Client: My target is a DUF4224 domain-containing protein from Bradyrhizobium. Which site does my minibinder address?

Target sequence: MASETEILTDEECASLLLVGNVPVNGRAPLIPAAHRDRLIALGYVVHLTGRLRMTTQGRVRIYAKQLARS

Starting binder: SLTEAEIVVLIIADALDKLDVLIEKLIAKTGSATYAYAVYDDVIKTTDSLLAKRESPEETRRVFAAELARVERLVN

In silico complex, binder last:
């Protein structure tokens, strides 16, 4: 029922990290359209000023994944 | 129970929510989303460094209080 916390595949997490690691004046990251669309739907990525940006929700999600890895 | 690392992530999440508000104000003041998100990105680099160094919750609170105060000064 809690769709906003759905599991991301490793590939989707890699795409999210690519978006989050690009600075505001950097090149647009190359990620699959399916990943982009799902990450936007989950609230982890938004279009901002003609480019993709990781949201704060997406950033906290990545930090939580890093903790669960250990 | 929460580990120190889990507490640090919660402190960061709260700080980033406050930062989101300040960044909106900075965009309104300067008219530049590009500048404001460059400021945001600098704070994110500090966040990543704190997690990589496994800093304590106390140090994390101190660092973010300073970071948020700095951004507040840019807004005001």
């Amino acid at each position: 029922m809690a769709s906003e916390t759905e599991i991301l595949t490793d590939e989707e997490c890699a795409s999210l990290l690519l978006v989050g690691n690009v600075p505001v004046n950097g090149r647009a990251p190359l990620i699959p359209a399916a990943h982009r669309d799902r990450l936007i739907a989950l609230g982890y990525v938004v279009h901002l000023t003609g480019r993709l940006r990781m949201t704060t929700q997406g950033r906290v999600r990545i930090y939580a994944k890093q903790l669960a890895r250990s | 129970s929460l580990t120190e690392a889990e507490i640090v992530v919660l402190i960061i999440a709260d700080a980033l929510d406050k930062l989101d508000v300040l960044i909106e104000k900075l965009i309104a003041k300067t008219g530049s989303a590009t500048y404001a998100y460059a400021v945001y990105d600098d704070v994110i680099k500090t966040t990543d460094s704190l997690l990589a160094k496994r800093e304590s919750p106390e140090e994390t609170r101190r660092v973010f209080a300073a970071e948020l105060a700095r951004v507040e000064r840019l807004v005001n």

Consultant: Two binder helices lie against a target helix bearing Thr56, Arg59, Val60, Tyr63 and Leu67, and reach an adjoining patch around target Val24, Leu48 and Arg53. All structures and binding changes here are computed, with nothing measured in the lab. Each trial is compared with the template, the best design so far.

Client: Does Leu51Trp make it a weaker binder?

Consultant: It is predicted to be far stronger, in fact, and becomes the template. Leucine, on the binder's second helix, rests against target Tyr63. Tryptophan keeps that contact, reaches target Leu67 and hydrogen-bonds to Gln66, so its broad ring probably helps by covering more of that helix. Binder Asp48 also gains a salt bridge to target Arg59.

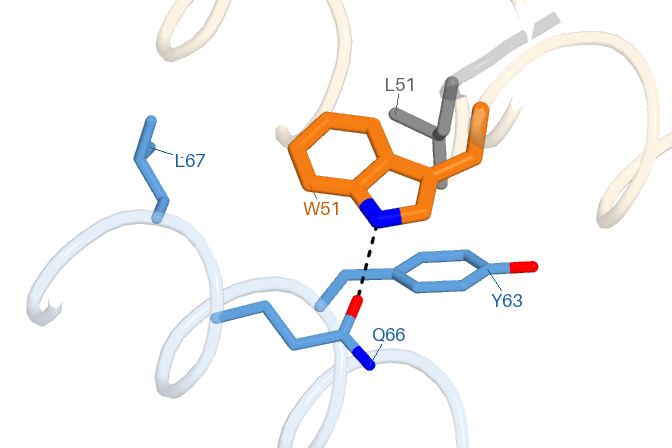
Leu51Trp beside target Tyr63, Gln66 and Leu67, with the old side chain gray, the new one orange and target residues blue. Throughout, dashed lines are the polar contacts of just the one model drawn; only those that persist from model to model count as bonds in the text.

Client: What is the expected affinity change for Leu16Asn/Asp48Gln?

Consultant: A large decrease. In the template, first-helix Leu16 lies against target Thr56, while second-helix Asp48 bonds to target Arg59 and Tyr63. The variant cannot be placed reliably; losing either the hydrophobic side chain or the charge could be responsible.

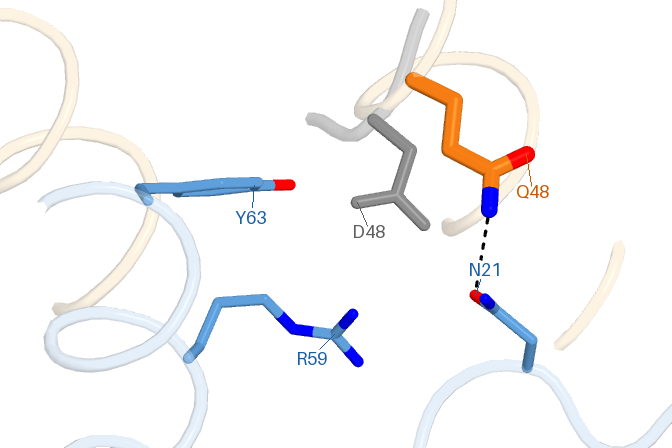
Asp48Gln with target Asn21, Arg59 and Tyr63.

Client: Does Trp51Val bind more tightly or more loosely than the template?

Consultant: Neither; it is predicted to bind about as well, and Trp51 stays. Valine loses the hydrogen bond but still touches target Tyr63, Gln66 and Leu67, while binder Arg54 gains bonds to the target backbone. That coverage, which leucine lacks, may matter more than size.

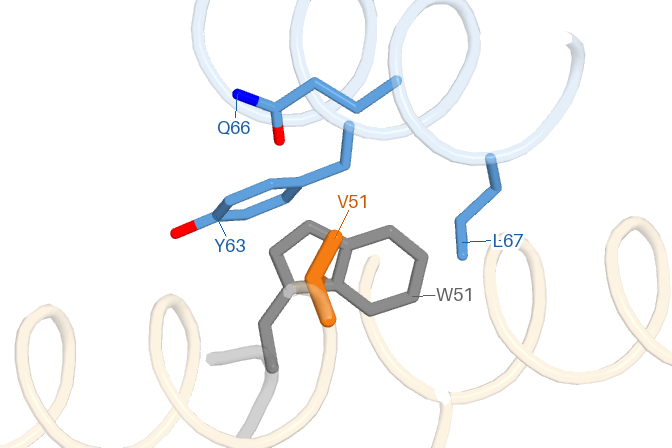
Trp51Val with target Tyr63, Gln66 and Leu67.

Client: In short, what is the expected effect of Ala5Val/Asp41Ala?

Consultant: It is expected to diminish binding greatly. Binder position 5 meets target Leu67 either way, but alanine at second-helix position 41 loses the salt bridge to target Arg53 and only grazes Val24. That loss is the likelier cause, though the mutations are not separated.

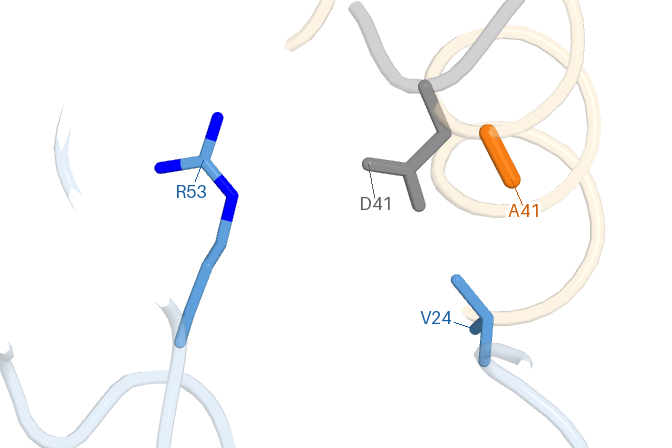
Asp41Ala with target Val24 and Arg53.

Client: Say whether Ile44Trp hurts or helps.

Consultant: It hurts predicted binding badly. Both side chains lean from the second helix onto target Arg59, so the contacts do not explain the drop. The ring may simply be too bulky.

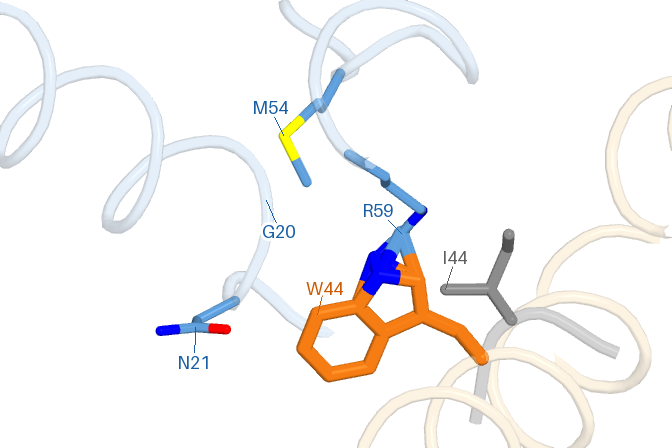
Ile44Trp with target Gly20, Asn21, Met54 and Arg59.

Client: How would binding shift with Tyr40Gln?

Consultant: It is predicted to stay about level, so the template is unchanged. This second-helix position trades packing against target Thr56 for a hydrogen bond to Arg53, while binder Asp20 loses its bond to target Thr56. The gains and losses may cancel.

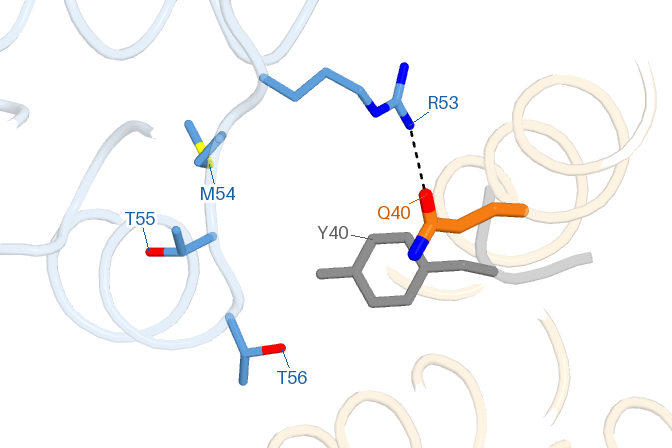
Tyr40Gln with target Arg53, Met54, Thr55 and Thr56.

Client: Does Leu16Lys make it a weaker binder?

Consultant: Yes, far weaker in the prediction. No dependable binding arrangement emerges. Leucine sits against target Thr56, and a charged lysine probably suits that close packing poorly, since burying a charge is costly.

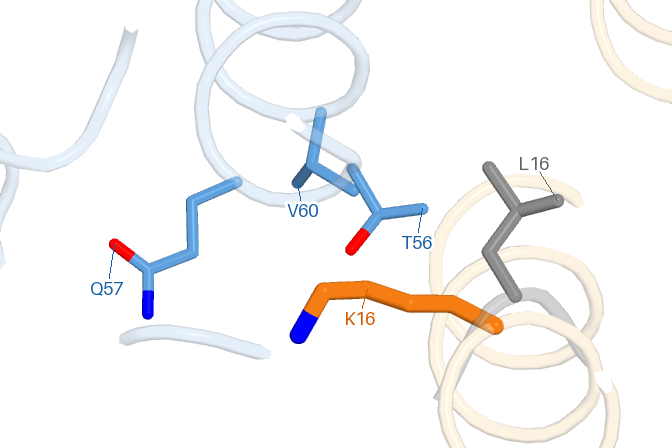
Leu16Lys with target Thr56, Gln57 and Val60.

Client: What affinity change is expected for Leu16Tyr/Asp20His?

Consultant: A steep decrease. Both original first-helix residues touch target Thr56, with Asp20 supplying a hydrogen bond. Larger rings might crowd that spot, but the variant's placement is uncertain and neither mutation can be singled out.

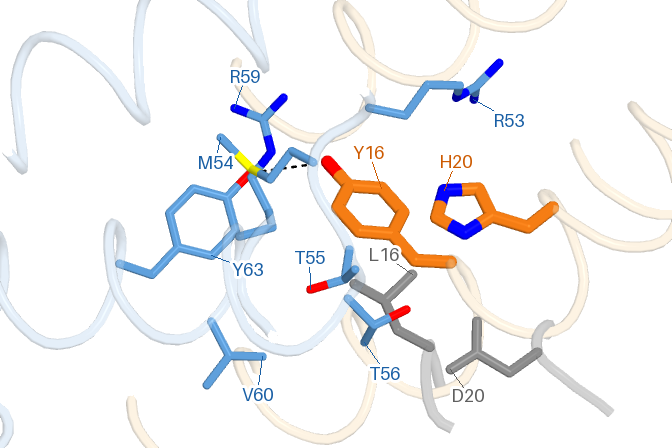
Leu16Tyr/Asp20His with target residues including Arg53, Thr56 and Val60.

Client: Is binding tighter or looser with Tyr40Ile?

Consultant: Much looser, as modelled. Tyrosine reaches target Thr56, whereas isoleucine makes no lasting target contact. Since glutamine is tolerated, this position seems to need reach or a polar tip, and isoleucine offers neither.

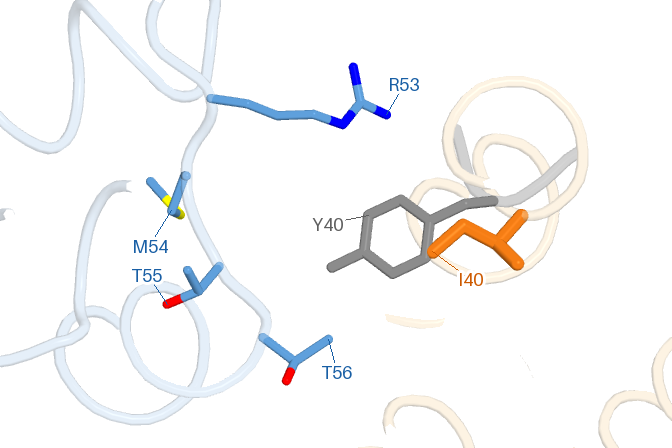
Tyr40Ile with target Arg53, Met54, Thr55 and Thr56.

Client: Briefly, what should Tyr37Glu/Ile44Leu do?

Consultant: It is expected to diminish binding. Second-helix Tyr37 lies across target Leu48 and Arg53; glutamate gives that up for a salt bridge to target Arg51. Binder Leu44 still meets target Arg59. The new charge pair may not repay the lost aromatic packing, although either mutation could contribute.

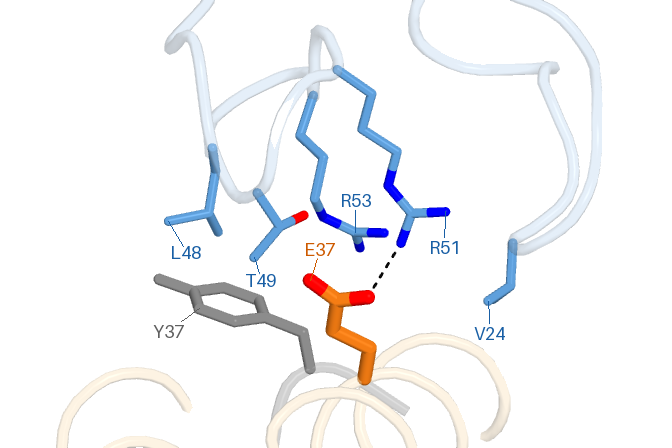
Tyr37Glu with target Leu48, Arg51 and Arg53.

Client: Does Ala5Pro/Trp51Val hurt or help?

Consultant: Neither, by the prediction, so the template stands. Proline keeps alanine's contact with target Leu67, and is probably tolerated because it sits near the start of the first helix. Valine again covers target Tyr63, Gln66 and Leu67.

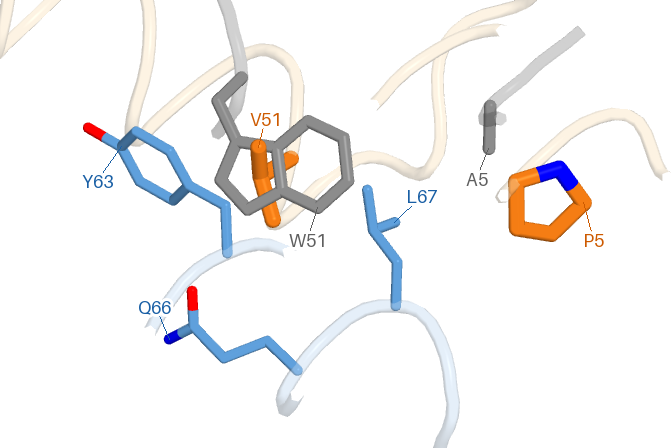
Ala5Pro/Trp51Val with target Tyr63, Gln66 and Leu67.

Client: How would binding shift if the binder took on Ile12Val/Asp48Ala?

Consultant: It is predicted to weaken sharply. The template holds target Tyr63 through packing from first-helix Ile12 and a hydrogen bond from Asp48, which also pairs with target Arg59. Shortening both plausibly undoes that grip, but there is no trustworthy structure to confirm it.

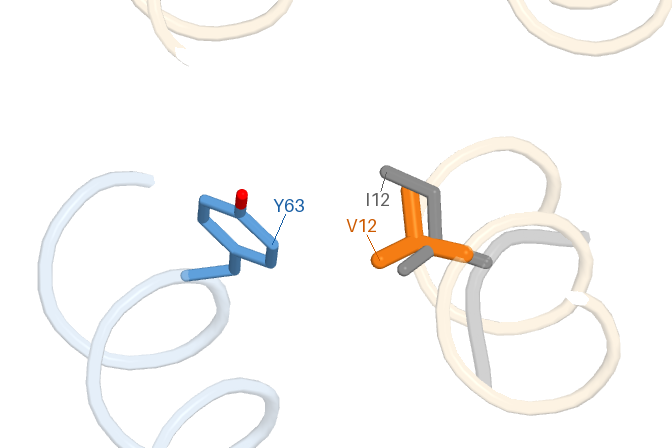
Ile12Val with target Tyr63.

Client: Is Tyr37Gln/Trp51Gln a weaker binder?

Consultant: Yes, it is expected to be much weaker. It removes the rings covering target Leu48 and Arg53 at one end of the site and Tyr63 and Leu67 at the other. Flexible, polar glutamines may replace that packing poorly, though the complex is too uncertain to apportion blame.

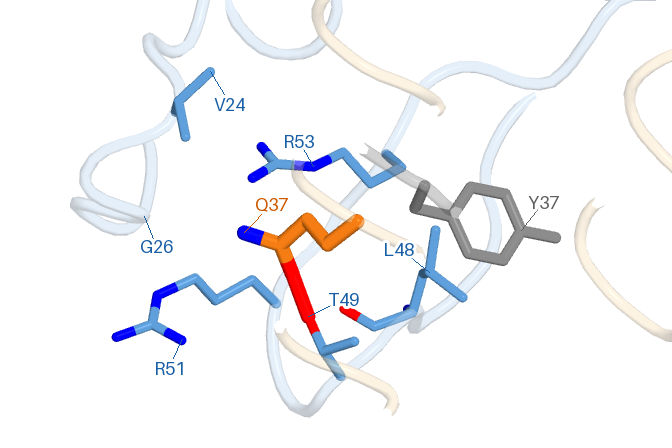
Tyr37Gln with target Val24, Leu48, Thr49 and Arg53.

Client: What is the expected affinity change for Asp17Thr/Ala38Ser?

Consultant: An increase, and both mutations join the template. On the first helix, Asp17 has no stable target contact and threonine only brushes target Thr56. Second-helix position 38 makes no steady contact before or after. The contacts leave this gain unexplained.

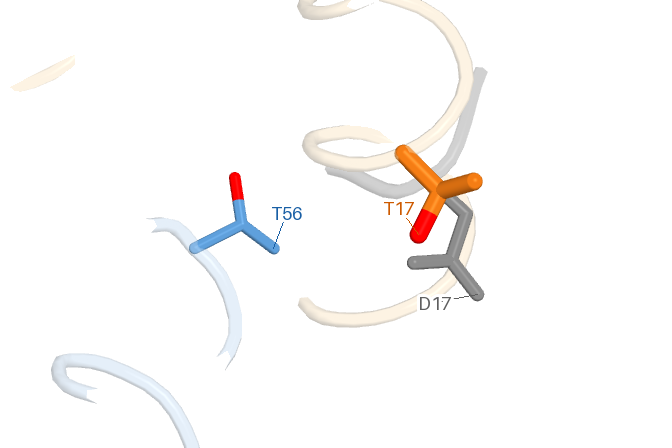
Asp17Thr with target Thr56.

Client: Does Ile12Phe/Ala13Val bind more tightly or more loosely than that template?

Consultant: More loosely, according to the prediction, so it is set aside. These first-helix neighbors still meet target Tyr63 and Val60, respectively, while binder Val9 replaces Ala5 against target Leu67. The extra bulk may shift how the helix sits, but the cause is unclear.

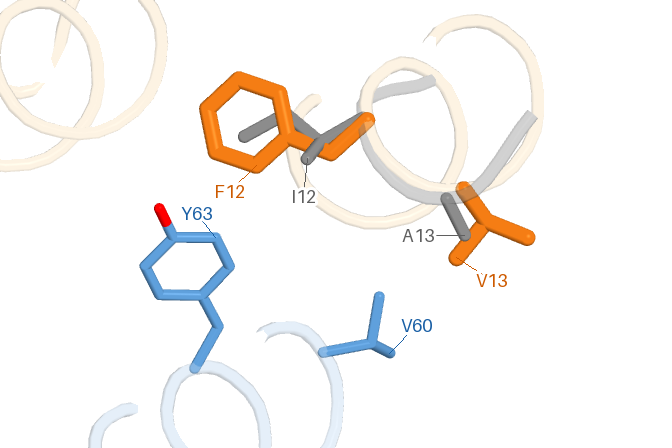
Ile12Phe/Ala13Val with target Val60 and Tyr63.

Client: In short, what effect should Thr34Ile/Tyr40Gln have?

Consultant: It is expected to enhance binding, and both mutations are kept. Second-helix Thr34 skims target Thr49, and isoleucine also grazes Val24. Binder Tyr40 touches the target only lightly in this template, whereas glutamine hydrogen-bonds to target Arg53. Binder Tyr37 now meets target Val24, and binder Asp41 touches target Pro23 and bonds to the Val24 backbone, suggesting a closer fit to that loop. Tyr40Gln alone is about neutral on the earlier template, so neither mutation gets sole credit.

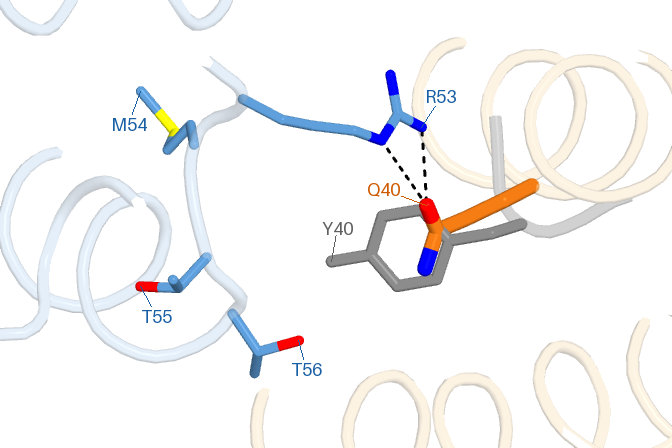
Tyr40Gln with target Arg53, Met54, Thr55 and Thr56.

Client: Which design is best overall?

Consultant: The one carrying Asp17Thr/Thr34Ile/Ala38Ser/Tyr40Gln/Leu51Trp. It is predicted to bind far better than the start, with a confidently modelled interface.

Final binder: SLTEAEIVVLIIADALTKLDVLIEKLIAKTGSAIYAYSVQDDVIKTTDSLWAKRESPEETRRVFAAELARVERLVN

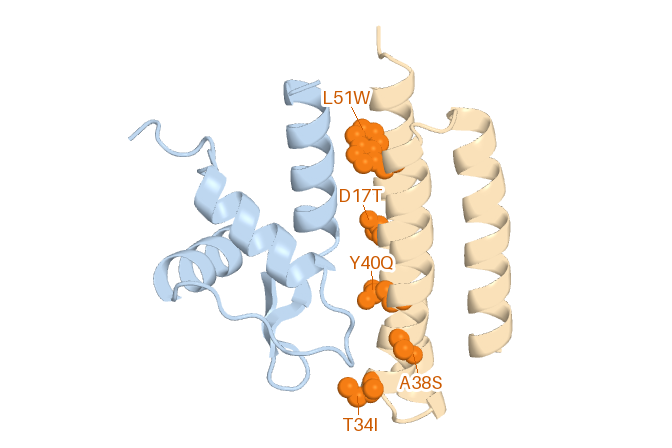
The whole final complex, with the target pale blue, the binder pale orange and side chains that differ from the start as orange spheres.

Client: What does this target want from a binder?

Consultant: Along the target helix, the predictions favor tryptophan or valine at binder position 51, covering target Tyr63, Gln66 and Leu67. They favor a snug nonpolar set of binder Ile12, Ala13, Leu16 and Ile44 against target Tyr63, Val60, Thr56 and Arg59, respectively. Binder Asp20 and Asp48 add polar bonds and appear worth keeping, though neither is changed alone.

Around target Arg53 and Val24, they favor an aromatic ring at binder position 37, an acid at 41, and glutamine or tyrosine at 40. They argue against lysine at 16, isoleucine at 40 and tryptophan at 44. Less directly, the paired mutations warn against enlarging binder positions 12 and 13 or stripping away the interface's aspartates and Tyr37.